The target was the Mn-dependent transcriptional regulator MntR from Cytobacillus.

Target sequence: MIPIRIKRYILEIYILQEAHGYAAISGIAKAVKVTASAASKMAGKLKEDGYIYFQPYGTVTLTKHGADLGKKLFQDHQVLMEFYQIIGVEEKQIRQKVREAEMHLGSEVIFKIKSFIEKHKKNA

Starting nanobody sequence: QLQLVESGGGLVQAGGSMRLSCAASGMIFSHAMGWHRQAPGKQRELVAKILLDYTGYDDSVKGRFTISRDNTKNTVYLQMNSLKVEDTAVYYCAATVTQNDPTTYWGQGTQVTVSS

Folding the sequences together gives this model.
């Protein structure tokens, strides 16, 4: 079972790579809401665990293993973003509410939420 | 089947401003959205992109163009300031659902012409 802290880092690295083409340690720290020192220390562990490569200029890239996990986590993130919009969560709160829930619901629950969303869109 | 419709193009003098809109037929909240442009005789190129709150720009438009999104209207905008003649192109809105989904949805395009 992958620790939630590792999943949080992998998701944020994935998003940064999607957005910018790279993930700088400083950007990761900001996204995860930790110090640059903590992010750098965790990057060492992520490399040891086979999730990232170190790159020049204080950046990292995901391995295939890391990218596969990141993609799955991002798909879950997208499902929850859409779900909260549909049920009427205030837009400025959605990002924080998704962040609070996404690592705790589990794949089965998120899959059922995705199914609900698809039914809702067909009936709208 | 996401549909995208661009609007807001037209003729503008160099140094002027223009705002493009891209209305989507469905929710775009978590889509990777972008603006591309194609000048006559050139390949279509990425101009600006937005994913969640992260934005990115081609170097030729940094500081002059701003991409934004209104999720309640399912609309993406491109604010273009300090326009140059070389910004003349057809501008296209694009969306992808996920990184590994090869499907890109394109709008029909809107012409932007910048006169000297």
């Amino acid at each position: 079972m992958i620790p939630i802290r590792i999943k949080r880092y992998i998701l944020e690295i994935y998003i940064l790579q999607e957005a910018h083409g790279y993930a700088a340690i400083s950007g990761i720290a900001k996204a995860v809401k930790v110090t640059a020192s903590a992010a750098s220390k965790m990057a060492g562990k992520l490399k040891e665990d086979g999730y990232i490569y170190f790159q020049p200029y204080g950046t990292v890239t995901l391995t295939k293993h890391g990218a596969d996990l990141g993609k799955k986590l991002f798909q879950d993130h997208q499902v929850l973003m859409e779900f909260y919009q549909i049920i009427g969560v205030e837009e400025k709160q959605i990002r924080q509410k998704v962040r609070e829930a996404e690592m705790h619901l589990g794949s089965e629950v998120i899959f059922k939420i995705k199914s609900f969303i698809e039914k809702h869109k067909k009936n709208a | 089947q996401l549909q995208l419709v661009e609007s807001g193009g037209g003729l503008v003098q160099a140094g002027g401003s223009m705002r493009l809109s891209c209305a989507a037929s469905g929710m775009i909240f978590s889509h990777a959205m972008g603006w591309h442009r194609q000048a006559p005789g050139k390949q279509r190129e990425l101009v600006a992109k937005i994913l969640l709150d992260y934005t990115g720009y081609d170097d030729s438009v940094k500081g002059r163009f701003t991409i934004s999104r209104d999720n309640t209207k399912n609309t993406v905008y491109l604010q273009m300031n300090s326009l140059k003649v070389e910004d003349t192109a057809v501008y296209y809105c694009a969306a992808t659902v996920t990184q590994n989904d090869p499907t890109t949805y394109w709008g029909q395009g809107t012409q932007v012409t910048v006169s000297s």

All structures and outcomes were computed rather than measured, with each effect judged by comparing predicted interfaces.

The first variant combined K49->L in the nanobody's CDR2 with Q99->Y in CDR3. K49 had formed a hydrogen bond to the backbone of target A19, while Q99 had rested against target E18 and hydrogen-bonded to it. The pair was predicted to diminish binding and was not kept. No reliable bound structure emerged, so the new contacts were unknown. Either substitution could have removed a useful polar interaction.

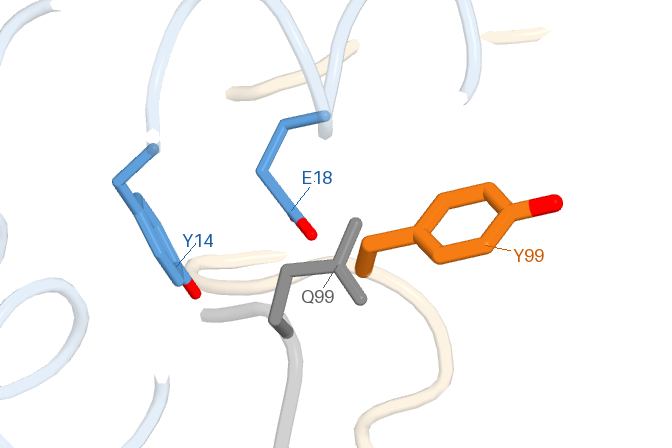
Q99->Y is shown near target Y14 and E18, with the old side chain in gray, the new one in orange and target residues in blue. Throughout, dashed lines are the polar contacts of just the one model drawn; the text counts only contacts that most of the models share.

Next, K49->L was made alone, replacing the lysine that reached the backbone of target A19. The predicted effect was strongly negative, and the nanobody could not be placed with confidence. Leucine has no side-chain group that can donate a hydrogen bond, which probably contributed. Since the double substitution had fared less badly, Q99->Y may have softened the loss.

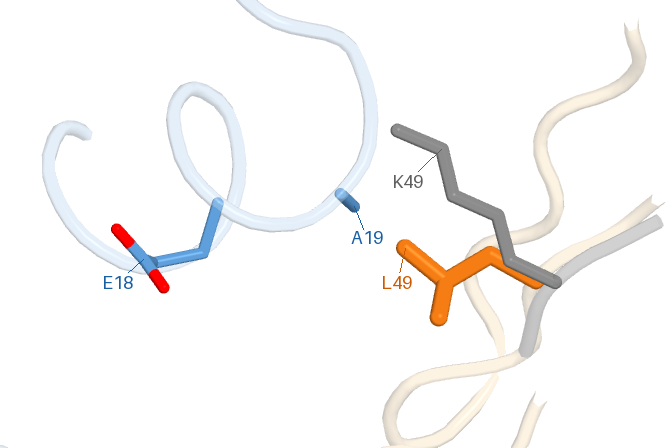
K49->L is shown beside target E18 and A19.

Another variant of the starting sequence paired S30->Y in CDR1 with L51->I in CDR2. S30 had touched target Q78 and made a backbone hydrogen bond to it, and L51 had lain against target E18. This variant was predicted to bind more weakly. Y30 kept the backbone bond and leaned on target M81 and E82, while I51 reached target E18, A19 and F74. Binder K49 and L52 also gained contacts, although Y54 lost touch with target H20. The contacts did not clearly explain the result, a reminder that touching more residues need not mean a better fit.

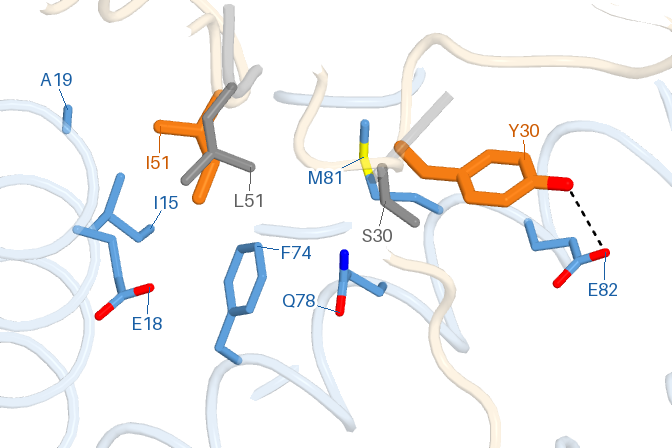
S30->Y and L51->I are shown among target E18, A19, F74, Q78, M81 and E82.

With K49->F, an aromatic ring replaced the lysine that hydrogen-bonded to the backbone of target A19. The substitution was predicted to be highly deleterious, and it yielded no trustworthy complex. Phenylalanine and leucine differ in size and shape, but both lack lysine's charged amino group, suggesting that this position needed a polar tip more than hydrophobic bulk.

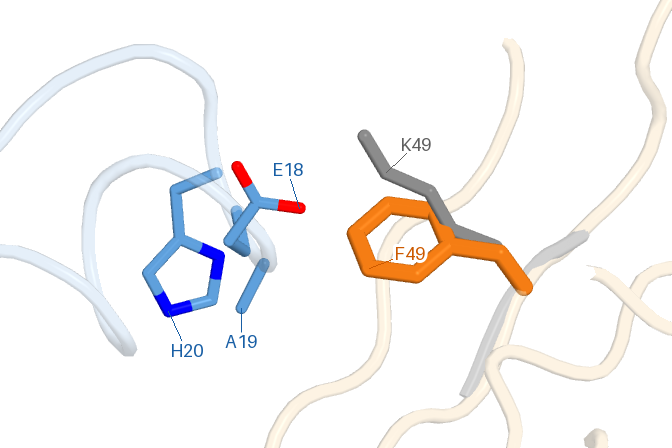
K49->F is overlaid on the earlier design's pose, near target E18, A19 and H20.

The substitution L52->Q changed a CDR2 leucine that nestled against target I15 and R95. It was expected to hurt binding, so the starting design remained the parent sequence. The glutamine's placement was uncertain. A plausible explanation was that I15 and the hydrocarbon stretch of R95 offered a greasy surface, where an amide would shed water without finding good hydrogen-bond partners.

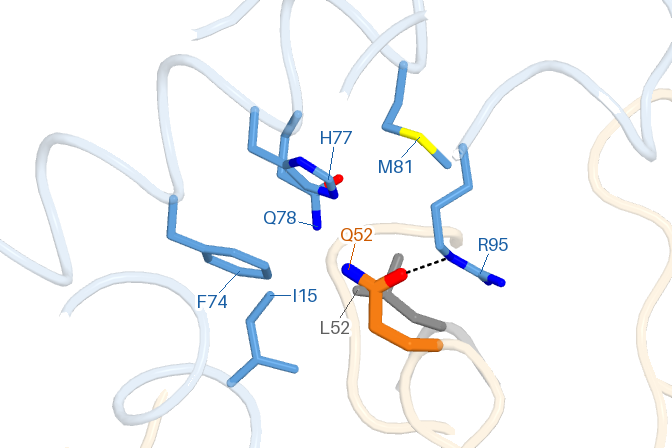
L52->Q is shown with target I15, F74, M81 and R95.

At the neighboring CDR2 position, D53->E lengthened an acidic side chain that formed a salt bridge with target R95. This was predicted to boost binding, and E53 became part of the parent sequence. The glutamate made the same salt bridge, so no new partner accounted for the gain. Its extra methylene group may have let the charges meet with better geometry or less strain.

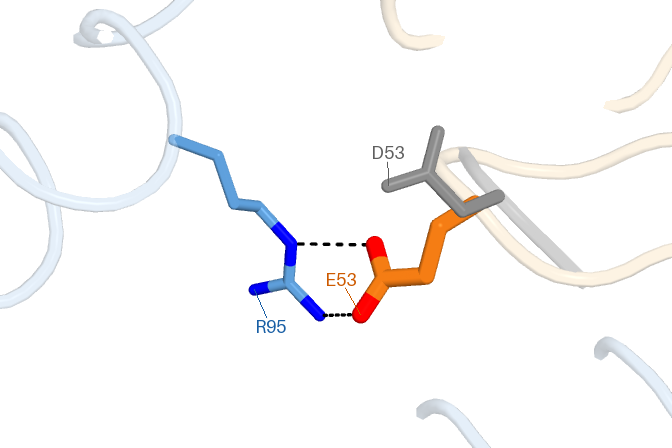
D53->E is shown with target R95.

On this background, Y54->F removed the hydroxyl from a CDR2 tyrosine that lay across target I15, L16, A19 and H20. The predicted effect was negative, and tyrosine was retained. Phenylalanine touched the same residues, leaving the difference unexplained by contacts. The hydroxyl may have suited the polar edge of this patch, although no specific hydrogen bond was identified.

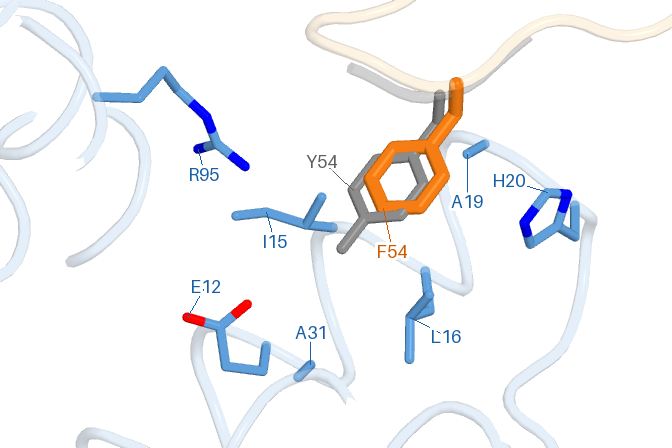
Y54->F is shown against target I15, L16, A19 and H20.

M27->T in CDR1 was then combined with Y54->V. In the parent sequence, M27 touched target E82 and Q85, and Y54 covered target I15, L16, A19 and H20. The variant was predicted to bind much more weakly and had no dependable binding orientation. Both replacements were shorter and branched near the backbone, so they may have fallen short of the surfaces their predecessors reached. Their separate effects could not be resolved.

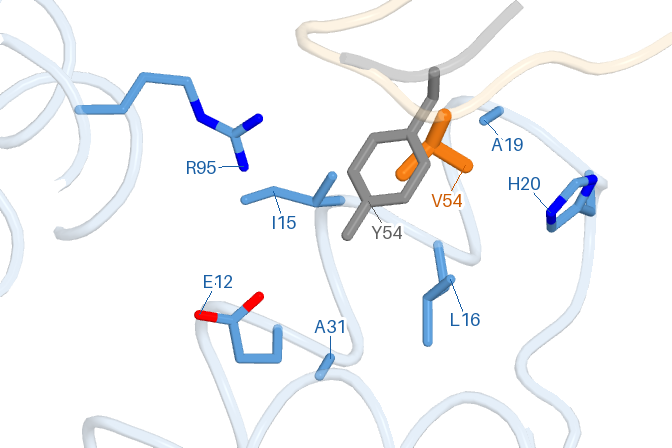
Y54->V is shown near target I15, L16, A19 and H20.

Adjacent CDR1 residues changed together in F29->E and S30->L. F29 had sat against target M81, Q85 and I94, while S30 touched target Q78 and M81 and made its backbone bond to Q78. Together they were predicted to diminish binding sharply, with no credible bound arrangement. Placing a charge on a largely hydrophobic surface was one likely cost, and crowding at position 30 was another possibility.

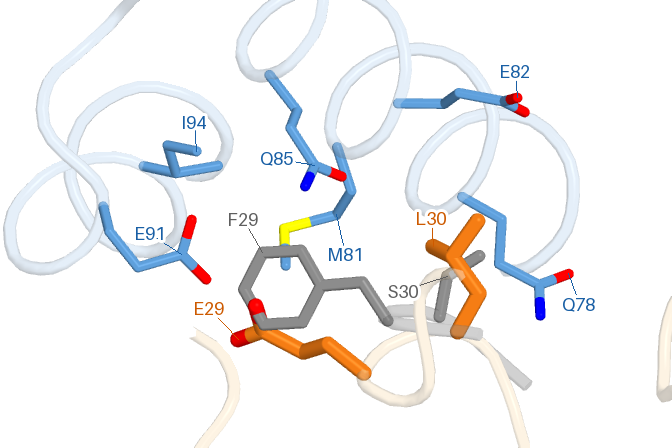
F29->E and S30->L are shown among target Q78, M81, Q85, E91 and I94.

Y54->S exchanged the ring spanning target I15, L16, A19 and H20 for a small polar side chain. This was expected to hurt greatly, and the modelled complex was too uncertain to interpret. Serine offered a hydroxyl without a ring, whereas phenylalanine had offered a ring without a hydroxyl. The larger penalty for serine suggested that the ring's broad surface mattered most, with the complete tyrosine fitting best.

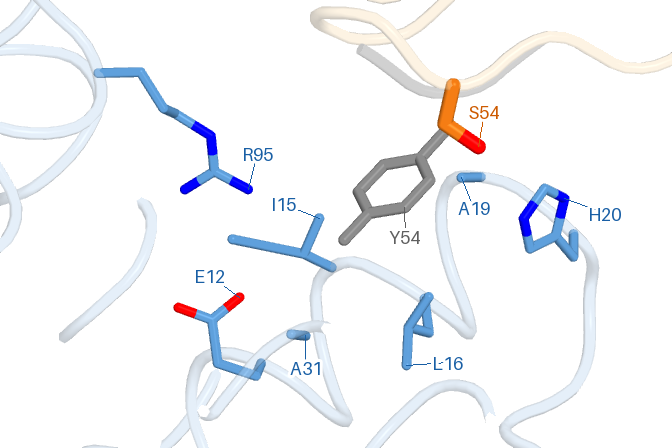
Y54->S is superimposed on the earlier design's pose, beside target I15, L16, A19 and H20.

In CDR1, M27->L replaced the methionine lying along target E82 and Q85. The substitution was predicted to be neutral and was not carried forward. Leucine stayed against E82 but no longer reached Q85, while binder H31 gained a hydrogen bond to target Q78. These changes may have offset each other, or the position may simply have tolerated a similarly sized hydrophobic residue.

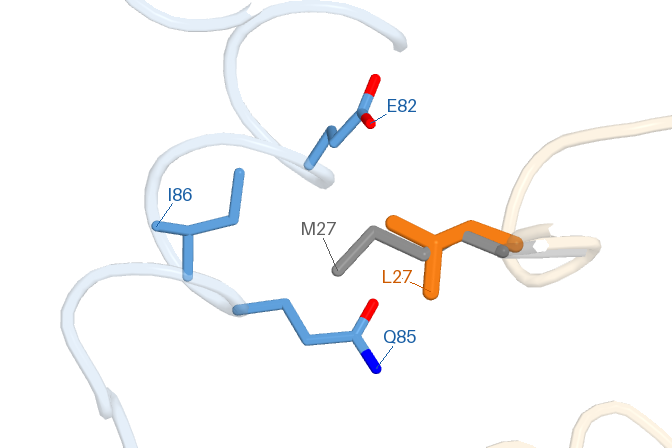
M27->L is shown alongside target E82, Q85 and I86.

The next variant carried F29->Y and S30->A. The phenylalanine had contacted target M81, Q85 and I94, and the serine had contacted target Q78 and M81. Predicted binding was essentially unchanged, and the parent sequence stayed as it was. Y29 still met M81 and I94, and A30 preserved the serine's contacts, including the backbone bond to Q78. That bond needed no serine hydroxyl, and keeping an aromatic residue beside a small one apparently preserved the fit.

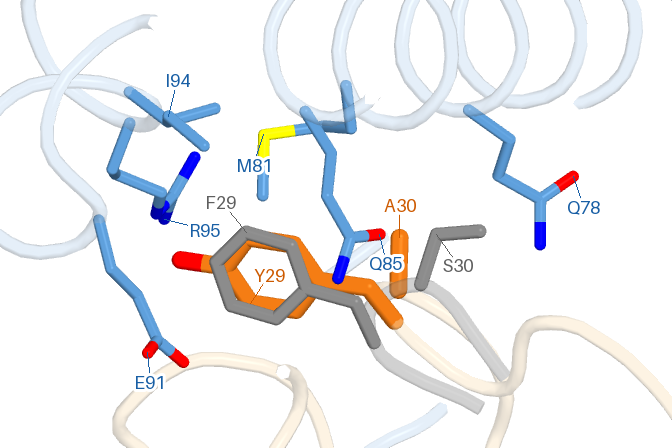
F29->Y and S30->A are shown with target Q78, M81, Q85 and I94.

F29->E was also tried alone, putting a carboxylate where the ring had met target M81, Q85 and I94. It was predicted to be deleterious. The glutamate touched target M81 and R95 but lay close to the negative charge of target E91, which binder T72 now also contacted. Lost hydrophobic packing and charge repulsion were the likely causes. The penalty was smaller than for the earlier pair, implying that S30->L had added harm in that combination.

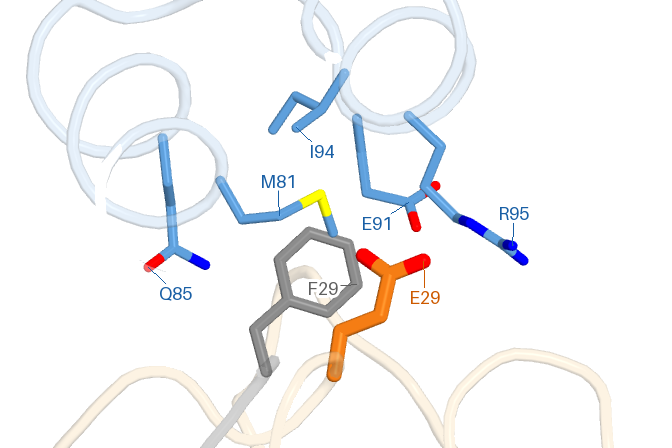
F29->E is shown near target M81, Q85, E91, I94 and R95.

H31->N in CDR1 was paired with Q99->I in CDR3. H31 only grazed target Q78, and in the current parent sequence Q99 made a backbone hydrogen bond to target Q75. The variant was predicted to bind more tightly, and both substitutions were kept. N31 remained marginal, whereas I99 settled against target Q78 and V79 and made a backbone bond to target K114. Binder T98 now supplied a backbone bond to Q75. Better seating of CDR3 was a plausible reason, although neither substitution was tested alone.

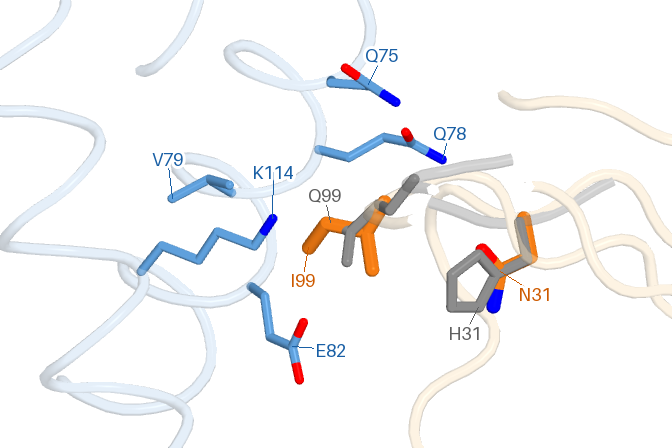
H31->N and Q99->I are shown among target Q75, Q78, V79, E82 and K114.

The updated parent sequence then received L52->S in CDR2 and N100->D in CDR3. L52 had been tucked against target I15, M81 and R95, and N100 had hydrogen-bonded to target K114. The predicted effect was large and negative, and no reliable contacts could be assigned. Aspartate might seem a natural partner for lysine, but its own effect was hidden in the pair. Losing the leucine's hydrophobic surface was a possible cause, consistent with L52->Q.

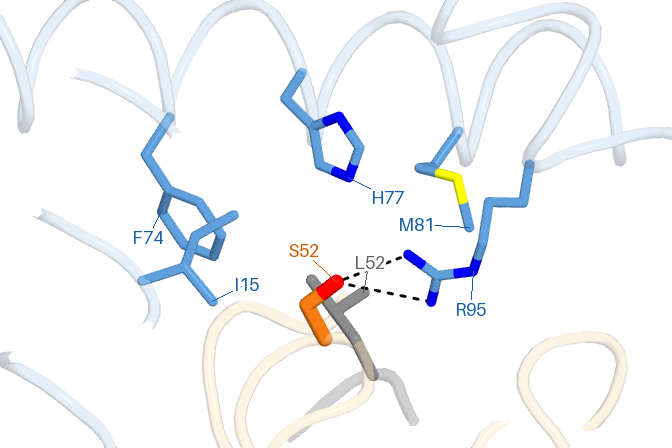
L52->S is shown with target I15, F74, H77, M81 and R95.

Aromatic residues entered CDR2 and CDR3 through T55->F and T98->Y. T55 had just brushed target H20, while T98 hydrogen-bonded to target Q78 and, through its backbone, to target Q75. The combination was predicted to be beneficial and became the parent sequence. F55 still made little contact, but Y98 lay against target E18, F74 and Q78 and hydrogen-bonded to E18. Binder F29 gained contact with target Q85 and E91. Binder S30 gained a hydrogen bond to target E82 while leaving M81, and binder K49 lost its bond to target A19. Tyrosine's mix of ring packing and hydrogen bonding probably suited the site, though a contribution from F55 could not be excluded.

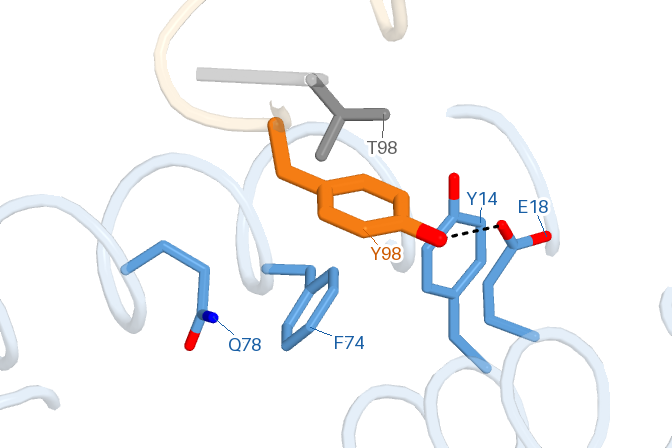
T98->Y is shown beside target Y14, E18, F74 and Q78.

L51->R in CDR2 was introduced with P102->A in CDR3. L51 had rested on target E18, A19 and F74, and P102 on target K71. These substitutions were expected to hurt substantially and left the nanobody without a convincing position on the target. Despite the nearby acidic E18, arginine may have been too long and polar for the leucine's site. Removing proline could also have loosened CDR3.

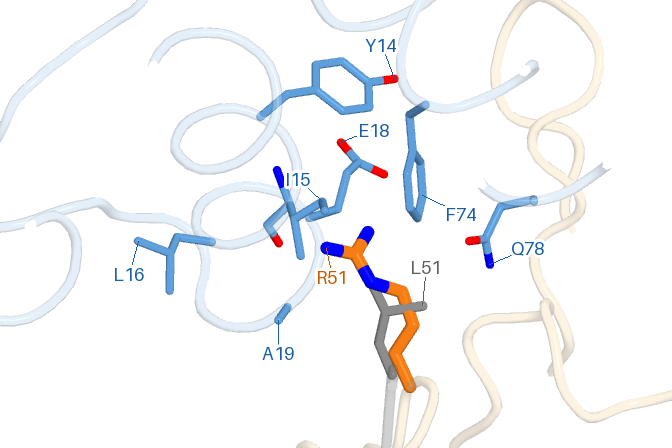
L51->R is laid onto the earlier design's pose, near target I15, E18, A19 and F74.

Within CDR3, Y98->R was combined with I99->L. Y98 had engaged target E18, F74 and Q78, while I99 touched target Q78, V79 and E82 and made a backbone bond to target K114. The variant was predicted to bind far more weakly and was set aside. Its bound structure was uncertain, but arginine may have been a poor stand-in for the aromatic ring, and leucine's different branching may have disturbed the adjacent packing.

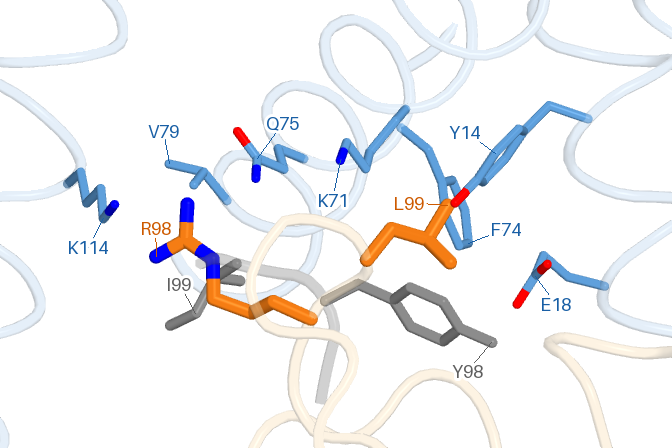
Y98->R and I99->L are overlaid on the earlier design's pose, with target E18, F74, Q75, V79 and K114.

The best design overall carried H31->N, D53->E, T55->F, T98->Y and Q99->I. It was predicted to bind much more tightly than the starting nanobody, and its interface was modelled with confidence.

Final nanobody sequence: QLQLVESGGGLVQAGGSMRLSCAASGMIFSNAMGWHRQAPGKQRELVAKILLEYFGYDDSVKGRFTISRDNTKNTVYLQMNSLKVEDTAVYYCAATVYINDPTTYWGQGTQVTVSS

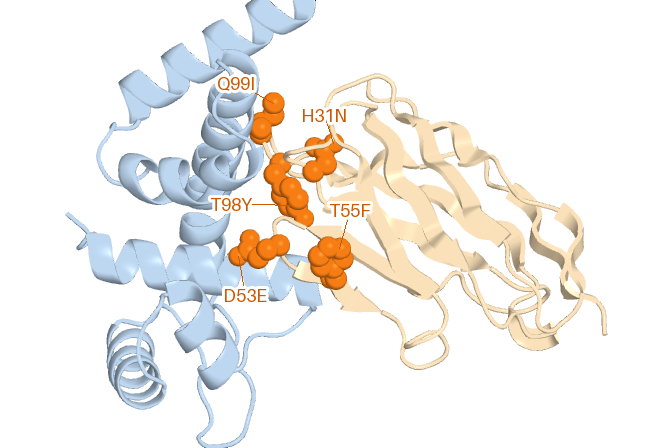
The whole final complex is shown with the target in pale blue, the nanobody in pale orange and the side chains that differ from the start as orange spheres.

On this helical surface of MntR, the predictions favored hydrophobic packing bordered by well-placed polar groups. In the binder's CDR2, that meant leucine at 51 against target A19 and F74, leucine at 52 against target I15 and M81, and tyrosine at 54 across target I15, L16, A19 and H20. Lysine was preferred at 49, where it ended up bonded to the backbone of target E18, and glutamate was preferred to aspartate at 53, opposite target R95. In CDR1, the favored pattern was an aromatic residue at 29 against target M81 and I94 with a small residue at 30, while 27 accepted methionine or leucine. In CDR3, the favored designs placed tyrosine at 98 by target E18 and F74 and isoleucine at 99 by target V79, though each arrived with a second substitution.

The predictions argued against hydrophobic replacements for binder K49, polar residues at 52, trimming Y54, and a negative charge at 29 near target E91. Bulky residues at 30 and arginine at 51 or 98 also appeared unfavorable, although that evidence came only from paired substitutions.